# Fitting an antibody to a MarR family regulator

A phenylalanine stands out on a helical surface of the target, a MarR family transcriptional regulator. Valines and alanines lie near its ring, and glutamates run alongside, so a binder faces both greasy surface and negative charge.

The target sequence is: MTANQPTGPQSGAPAEGPIRDQLRNLTRRQQRFERYLGRQMHVDPAGLAVMDRLVSAGSATPSELARELSTSTAAMTLVIDRLADGGHVSRQPHPSDRRKVLVTPAQQWEEAAFAHVEPLVAGIGEITESMTPEEQATVAAFLERAVAVYDRATKV

The starting antibody Fv is: VH: QVQLVQSGAEVKKPGASVKVSCKASGYYISDHVINWMRQAPGQGLEWMGWIDAWLGFKKYADKFQGRVTFTLDTSISTAYMELSRLRSDDTAVYYCARQEHKIRASGYWGQGTLVTVSS VL: DVVMTQSPLSLPVTLGQPASISCRSSQSLVNSKGDNLLHWYLQKPGQSPQLLIYKASNRFSGVPDRFSGSGSGTDFTLKISRVEAEDVGVYYCMQNDGYRGTFGQGTKLEIK

Predicted structure:
Amino acid sequence: MTANQPTGPQSGAPAEGPIRDQLRNLTRRQQRFERYLGRQMHVDPAGLAVMDRLVSAGSATPSELARELSTSTAAMTLVIDRLADGGHVSRQPHPSDRRKVLVTPAQQWEEAAFAHVEPLVAGIGEITESMTPEEQATVAAFLERAVAVYDRATKV
Amino acid sequence: QVQLVQSGAEVKKPGASVKVSCKASGYYISDHVINWMRQAPGQGLEWMGWIDAWLGFKKYADKFQGRVTFTLDTSISTAYMELSRLRSDDTAVYYCARQEHKIRASGYWGQGTLVTVSS
Amino acid sequence: DVVMTQSPLSLPVTLGQPASISCRSSQSLVNSKGDNLLHWYLQKPGQSPQLLIYKASNRFSGVPDRFSGSGSGTDFTLKISRVEAEDVGVYYCMQNDGYRGTFGQGTKLEIK
């Protein structure tokens, strides 16, 4: 007598529940990936946040970085010093005010980091390409509204 | 239908800069890497580099490093290539192209932008 | 830097006859997954380049089956089994591992 076959809801129900459960799963996976990337690139979480900002939006002054990443200028200076000591950034003269400096990402850092990030870029791209325009619009609209909820909750 | 439409031809003097635009339609520009190439008159194709349109990672070919900048405006689905300190040997047709997932080749190309550098 | 060398650089062919173009790389183009990251493009007169063959041997969408690619490592070949008038143009091999790219010099195919 073989009694090892399950019956009932397990066979017909999704393994993961409604949209909120999937958002939590995605958030946890993103956090896991960030820790992985930080280990591979030898940067701590604060350093990775700076590098992400520099890659996505370009070079910035230390005070711009402190403001945008919601930390003190003193704390940001320490993060930038560690990144510079690691060779991940350099300080360049500001083009319009020689008394200011721009923090600039090292090109070799960007190339090496993208080798780890590219599978996510390609994988998400394949998912979105498999969706109809209507499906993409629905998902994009939901995510935009969810982002607005987060912004209101953090008074942004 | 995937389309990449580039800005029109330009004439520049040596030492100037040029900024070529590449407007994507038929897909979301942030989903793919954009490669940039050029072709001097009567010459072969030359790879200039790429930009990841989602996260902003970029690579410039060593020959152009320090003179070329790739940027994006995803709100209008447009990639840009700016080349500074132009020389007469920068006269070429400049192309943008979309890199296809998994196959790592450029499947869709812009029509090209002629940039002429002359005194 | 990877150097890509094509031969011949000029290829006159009689209509209906086969053609063969060679591409050699200064380094192996095999990635960790075993793929040969070598691609072939055709630039017809007055047109933008178009992708023909990706990863050494795979035809891109819409490419006629008279085009085929072969080879691995450092030596690659593009073959046209029966050249047609519309095949006139310049053929480029290119290595592209997604991070760096290099084109060969091009092979100009002409009808005799």

Every structure and binding outcome here is computed, and none is measured. Antibody residues are marked HC (heavy chain) or LC (light chain) and numbered sequentially along each chain; unmarked residues belong to the target. The phenylalanine is Phe114, initially surrounded by HC Val33, HC Trp50, HC Asp52, HC Phe57 and LC Tyr99. Each mutant is built on and compared with the running best, at first the starting design.

## Around Phe114 and the first heavy loop

Q: HC Y28M changes a tyrosine resting against Gln136, and HC D52R an aspartate against Phe114. Is this mutant predicted to bind more or less tightly than the running best?

A: Far less tightly, and it cannot be placed reliably on the target. Reversing a charge beside Phe114 is a plausible cause, but the two mutations are not separated here.

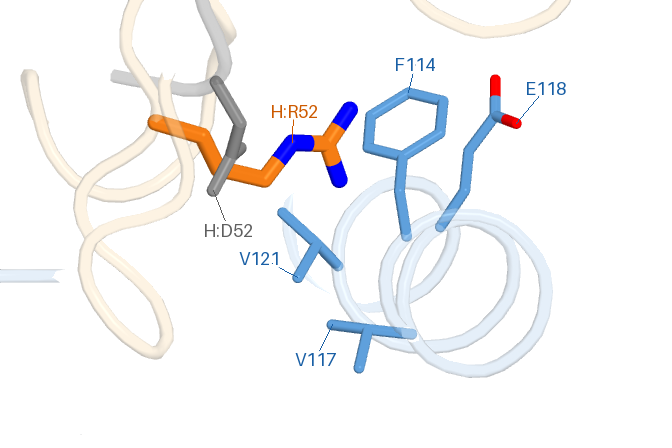
HC D52R near Phe114, Val117, Glu118 and Val121, with the old side chain gray, the new one orange and target residues blue. Here and below, any dashes link polar atoms that lie close in one sampled model; the discussion ignores those that don't recur across predictions.

Q: HC His32 hydrogen-bonds to Glu129, while HC Leu55 grazes Val55, Ser56, Val117 and Val121. Is predicted binding enhanced by HC H32R with HC L55Y?

A: No, it is essentially unaltered. The arginine forms a salt bridge with Glu129, the tyrosine lies against Val117 and hydrogen-bonds to Gln30, and HC Phe57 reaches Trp109. The new contacts may only repay the cost of stripping water from polar groups. Neither mutation is kept.

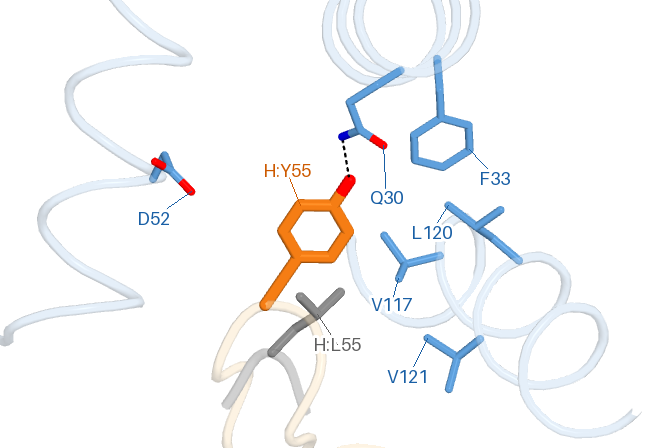
HC L55Y with the target's Gln30, Phe33, Val117 and Val121.

Q: Does HC D52K alone, replacing the aspartate against Phe114, raise, lower or preserve predicted binding?

A: It lowers it sharply, leaving no trustworthy model of the complex. A long, positive side chain seems unsuited to this spot, even on an acidic target.

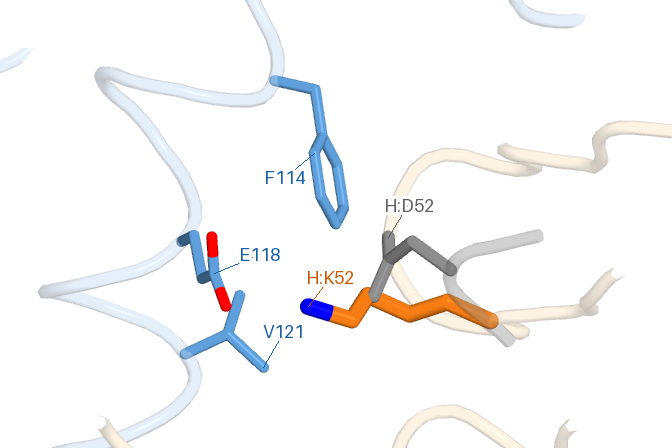
HC D52K beside Phe114, Glu118 and Val121.

Q: HC Phe57 nestles among Val55, Glu110, Ala113, Phe114 and Val117, and HC Lys102 pairs with Glu126. LC Tyr99 covers Phe114 and Ala115, and LC Arg100 brushes Glu111. With HC F57V, HC K102S, LC Y99N and LC R100K, is binding expected to be tighter or weaker?

A: Much weaker, with no dependable binding geometry. Removing two aromatic rings probably strips the packing around Phe114, though the lost positive charge could also matter.

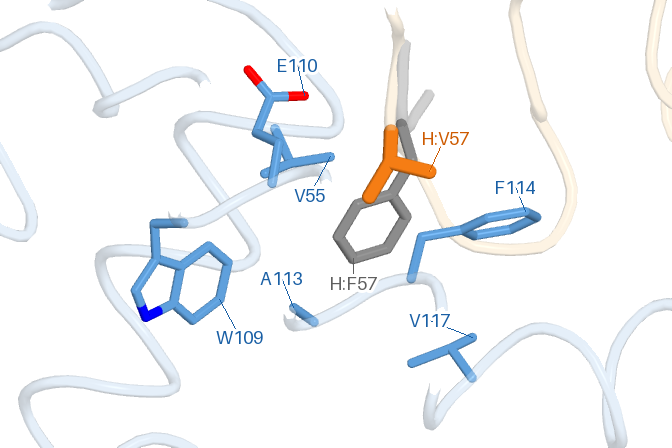
HC F57V, overlaid on the earlier pose, among Val55, Trp109, Glu110, Ala113, Phe114 and Val117.

## The polar edges and the hydrophobic strip

Q: HC Lys58 hydrogen-bonds through its backbone to Glu110. Does HC K58N enhance computed binding?

A: No, it greatly diminishes it, and the antibody's placement becomes uncertain. A backbone bond alone does not explain this; asparagine may favor a different local conformation.

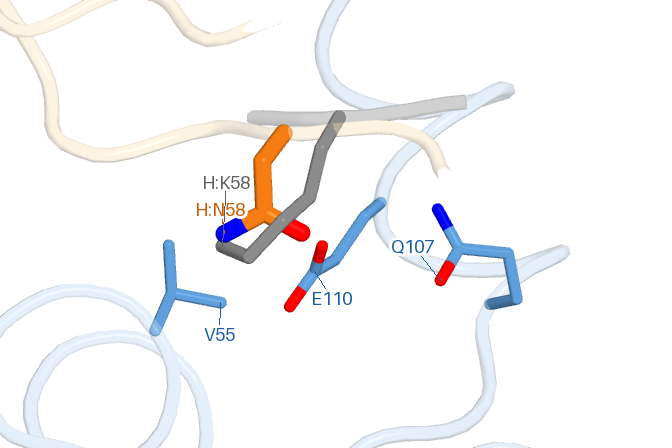
HC K58N near Val55, Gln107 and Glu110.

Q: HC Asp31 sits against Gly125 and hydrogen-bonds to Thr128. Does HC D31N raise, lower or preserve predicted affinity?

A: It raises it, and this mutant becomes the running best. Asparagine keeps the Thr128 bond, while HC His32 settles against Glu129 and HC Asp52 against Val121. The neutral amide probably helps by removing a negative charge near Glu129.

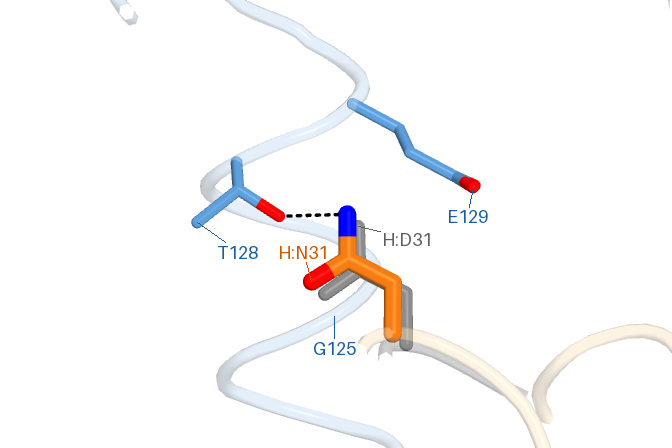
HC D31N with Gly125, Thr128 and Glu129.

Q: HC Trp54 lies across Val121 and Ile124. Should we expect HC W54E to bind more or less tightly?

A: Far less tightly in the prediction, which yields no convincing complex. Glutamate likely fails to replace the broad indole surface, and these aliphatic neighbors offer its charge no partner.

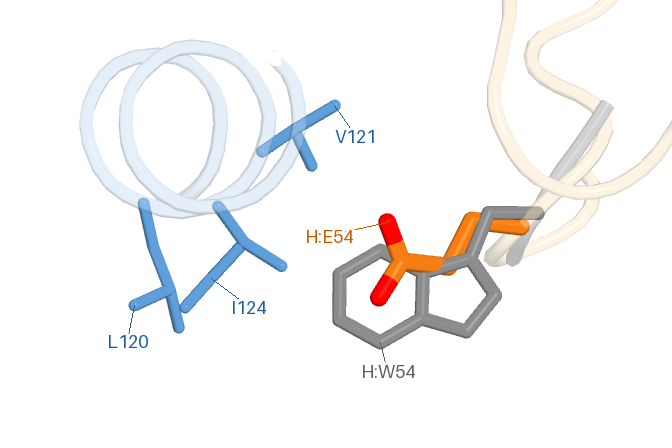
HC W54E facing Leu120, Val121 and Ile124.

Q: In the running best, HC Lys58 hydrogen-bonds to the backbone of Val55, and its own backbone bonds to Gln107 and Glu110. Is modelled binding enhanced by HC K58A?

A: No, it is diminished. Alanine makes no lasting contact and the antibody shifts: LC Tyr99 gains Glu110 and Glu111, but HC Asp52 leaves Phe114 and Val121, and HC Phe57 leaves Glu110. Together with the asparagine result, this suggests that lysine helps hold the loop in register.

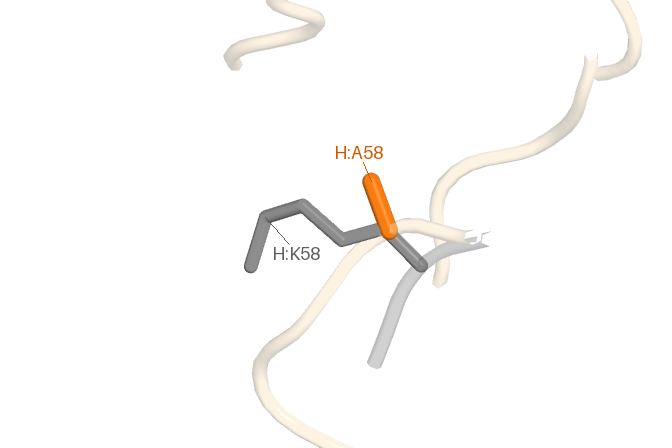
HC K58A, with the old binder overlaid on the new pose and no target residue near enough to draw.

Q: HC W54L and HC F57K replace the rings on the strip from Phe114 to Ile124. HC H101S removes a histidine against Ala122, Gly125 and Glu126, and LC R100Y an arginine now paired with Glu111. Do they raise, lower or preserve predicted binding?

A: They lower it steeply, and no arrangement is credible. Lost aromatic packing is a likely contributor, although no single mutation can be blamed.

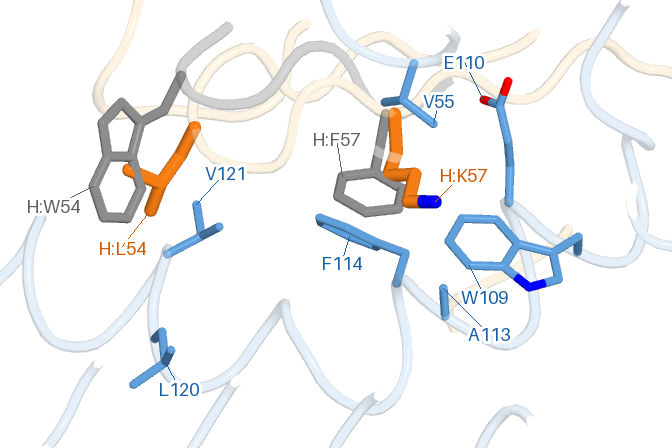
HC F57K and HC W54L, overlaid on the earlier pose, near Val55, Glu110, Phe114 and Val121.

## Val121 and the neighboring glutamates

Q: HC Asp52 contacts Phe114 and Val121. Is HC D52E predicted to bind more or less tightly?

A: More tightly, so it joins HC D31N in the running best. The glutamate rests on Val121, but a few contacts elsewhere disappear and HC Glu100 comes near the similarly charged Glu129. The contacts do not explain the gain; perhaps extra reach helps when the charge stays negative.

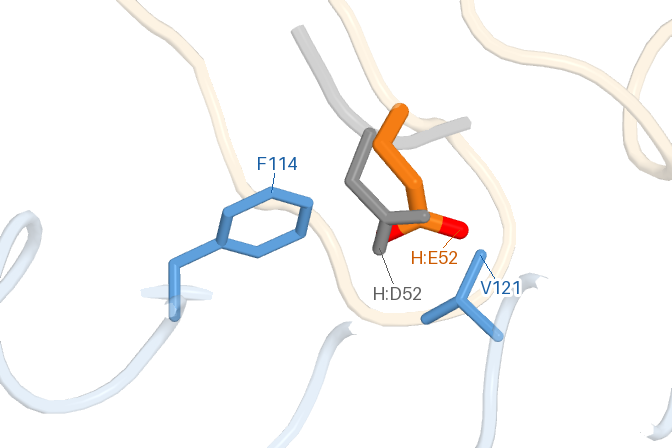
HC D52E beside Phe114 and Val121.

Q: HC Lys102 forms a salt bridge with Glu126, and LC Arg100 with Glu111. Do HC K102D and LC R100N enhance predicted binding?

A: No, they diminish it greatly. The aspartate confronts Glu126 with its own negative charge, and the asparagine only skims Glu111. Losing both ion pairs and adding repulsion probably outweighs the contacts recovered elsewhere.

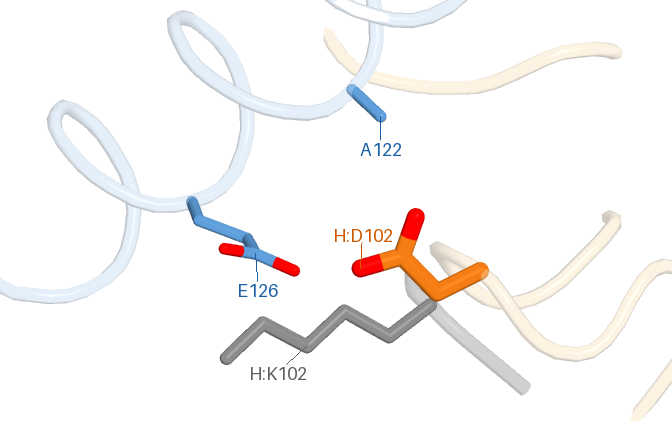
HC K102D near Ala122 and Glu126.

## The second and third heavy loops, and Glu118

Q: Neither HC Ala53 nor HC Ile103 touches the target consistently. Do HC A53P and HC I103Q raise, lower or preserve computed affinity?

A: They raise it, and both are carried forward. Neither new residue makes a lasting contact, so the cause appears indirect. Proline might stiffen its loop, or glutamine might better suit an exposed position.

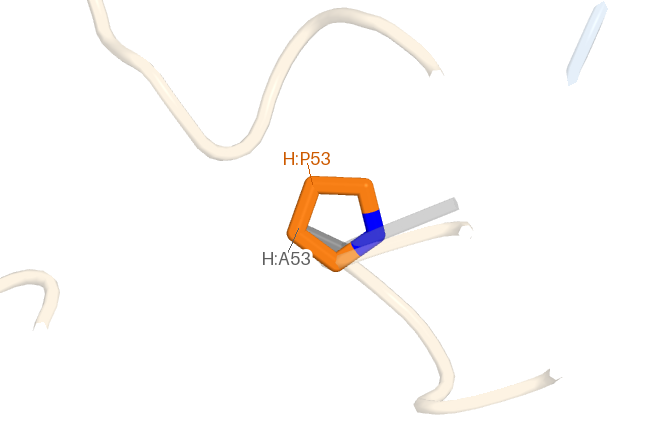
HC A53P, with no target residue close enough to show.

Q: HC Glu52 now lies against both Phe114 and Val121, and HC Arg104 just reaches Glu118. With HC E52D and HC R104K, is predicted binding tighter or weaker?

A: Weaker. The lysine forms a salt bridge with Glu118, while the aspartate keeps Phe114 but loses Val121. The shorter acid is a reasonable suspect, though this pair alone cannot establish that.

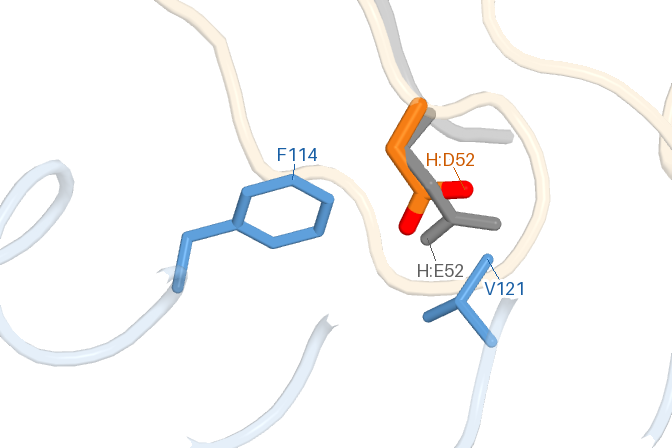
HC E52D with Phe114 and Val121.

Q: Take HC E52D and HC R104K again, and add HC P53A and HC Q103I at the two positions lacking regular target contact. Is modelled binding enhanced?

A: No, it falls far below the running best. The aspartate again misses Val121 and the lysine only grazes Glu118, although HC Asn31 regains its Thr128 bond. The steeper drop supports an indirect contribution from HC Pro53, HC Gln103 or both.

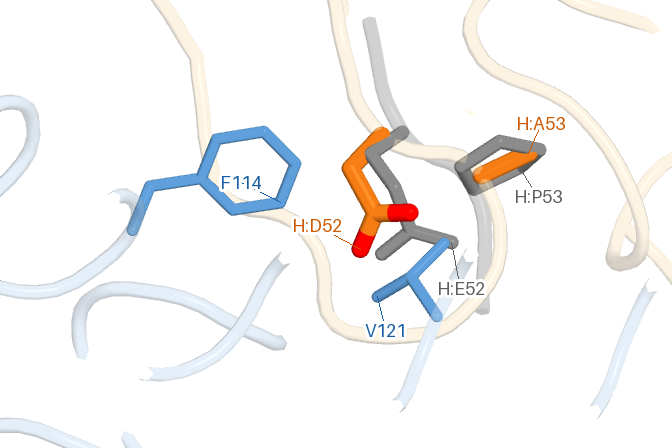
HC E52D and HC P53A with Phe114 and Val121.

Q: HC Leu55 now rests on Val121, and HC Lys102 touches Glu126 only lightly. Do HC L55N and HC K102L raise, lower or preserve predicted binding?

A: They lower it severely, leaving the binding mode unresolved. A polar amide may suit Val121 poorly, and leucine gives up a positive charge near Glu126; either could be responsible.

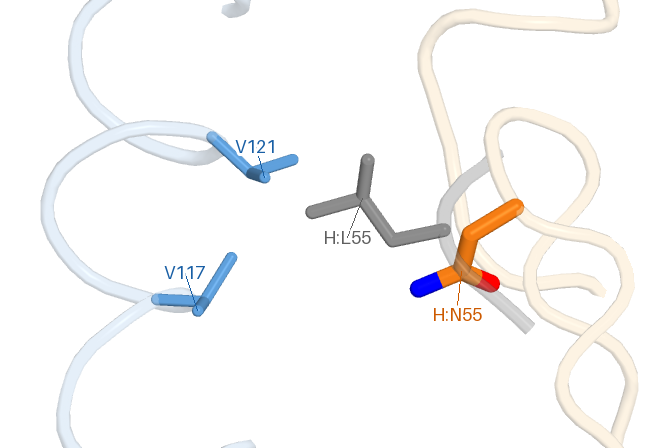
HC L55N near Val117 and Val121.

Q: With HC R104K alone, replacing the arginine that brushes Glu118, is binding expected to be tighter or weaker?

A: About equally tight in the prediction, so the running best stands. Lysine forms the Glu118 salt bridge without evident benefit. This points to HC E52D as the costly member of the earlier pair.

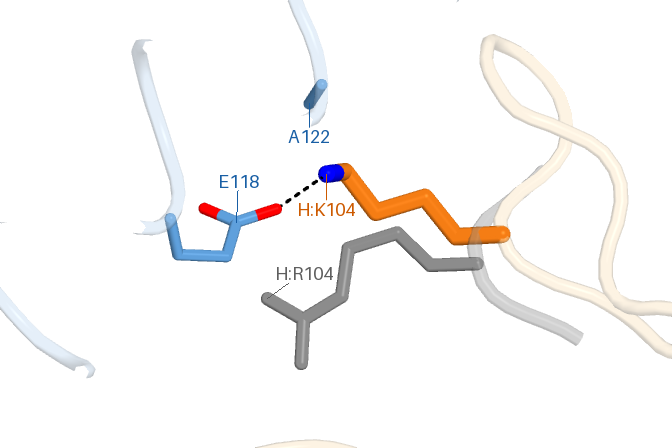
HC R104K near Glu118 and Ala122.

Q: HC V33I, LC N31D and LC G98D alter residues that currently have no stable target contact. Combined with HC R104K, at the arginine grazing Glu118, do they enhance predicted binding?

A: Yes, and all four are kept. HC Ile33 lightly touches Phe114, HC Lys104 pairs with Glu118, and neither aspartate engages the target. Because lysine alone makes little difference, the gain probably needs at least one other mutation, but the contacts do not reveal which.

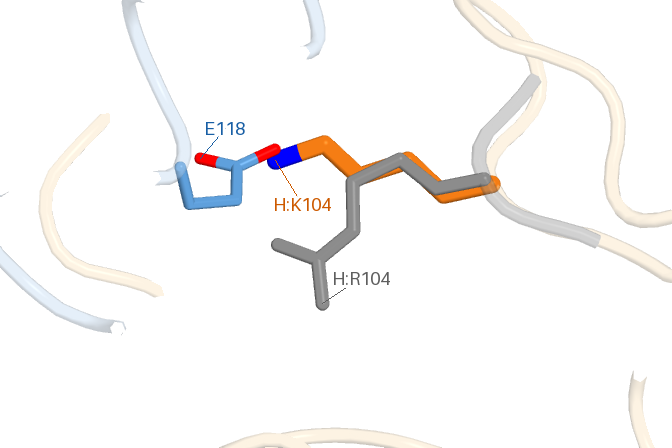
HC R104K beside Glu118.

## The interface as a whole

This last mutant is the overall best, predicted to bind far better than the start. It carries HC D31N, V33I, D52E, A53P, I103Q and R104K, with LC N31D and G98D.

Its sequence is: VH: QVQLVQSGAEVKKPGASVKVSCKASGYYISNHIINWMRQAPGQGLEWMGWIEPWLGFKKYADKFQGRVTFTLDTSISTAYMELSRLRSDDTAVYYCARQEHKQKASGYWGQGTLVTVSS VL: DVVMTQSPLSLPVTLGQPASISCRSSQSLVDSKGDNLLHWYLQKPGQSPQLLIYKASNRFSGVPDRFSGSGSGTDFTLKISRVEAEDVGVYYCMQNDDYRGTFGQGTKLEIK

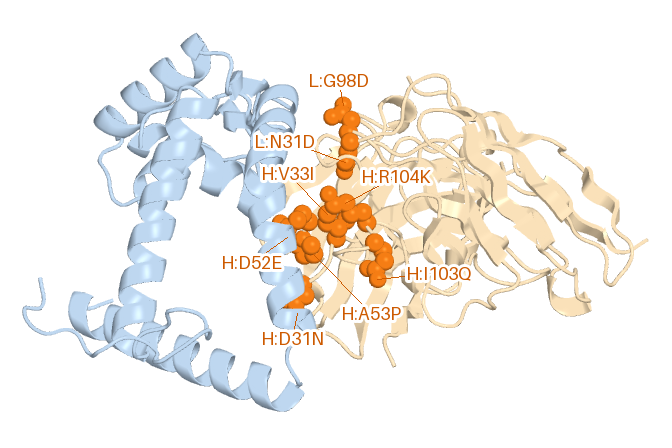
The final complex, with the target pale blue, the antibody pale orange and side chains that differ from the start as orange spheres.

The predictions favor an aromatic core: HC Trp50, HC Phe57 and LC Tyr99 around Phe114, and HC Trp54 over Val121 and Ile124. Within it, they prefer glutamate to aspartate at HC position 52. Toward the edges, they favor neutral HC Asn31, retention of HC Lys58, and positive side chains facing the acids: HC Lys59 and LC Arg100 at Glu111, HC Lys102 at Glu126, and lysine or arginine at HC position 104 near Glu118. HC Pro53 and HC Gln103 are favored as a pair despite lacking direct contacts.

They disfavor a positive charge at HC position 52 and an acid in place of HC Trp54. Combined mutants also argue against removing the core's aromatic rings or the positive charges facing Glu111 and Glu126. An added salt bridge is not enough by itself to improve predicted binding.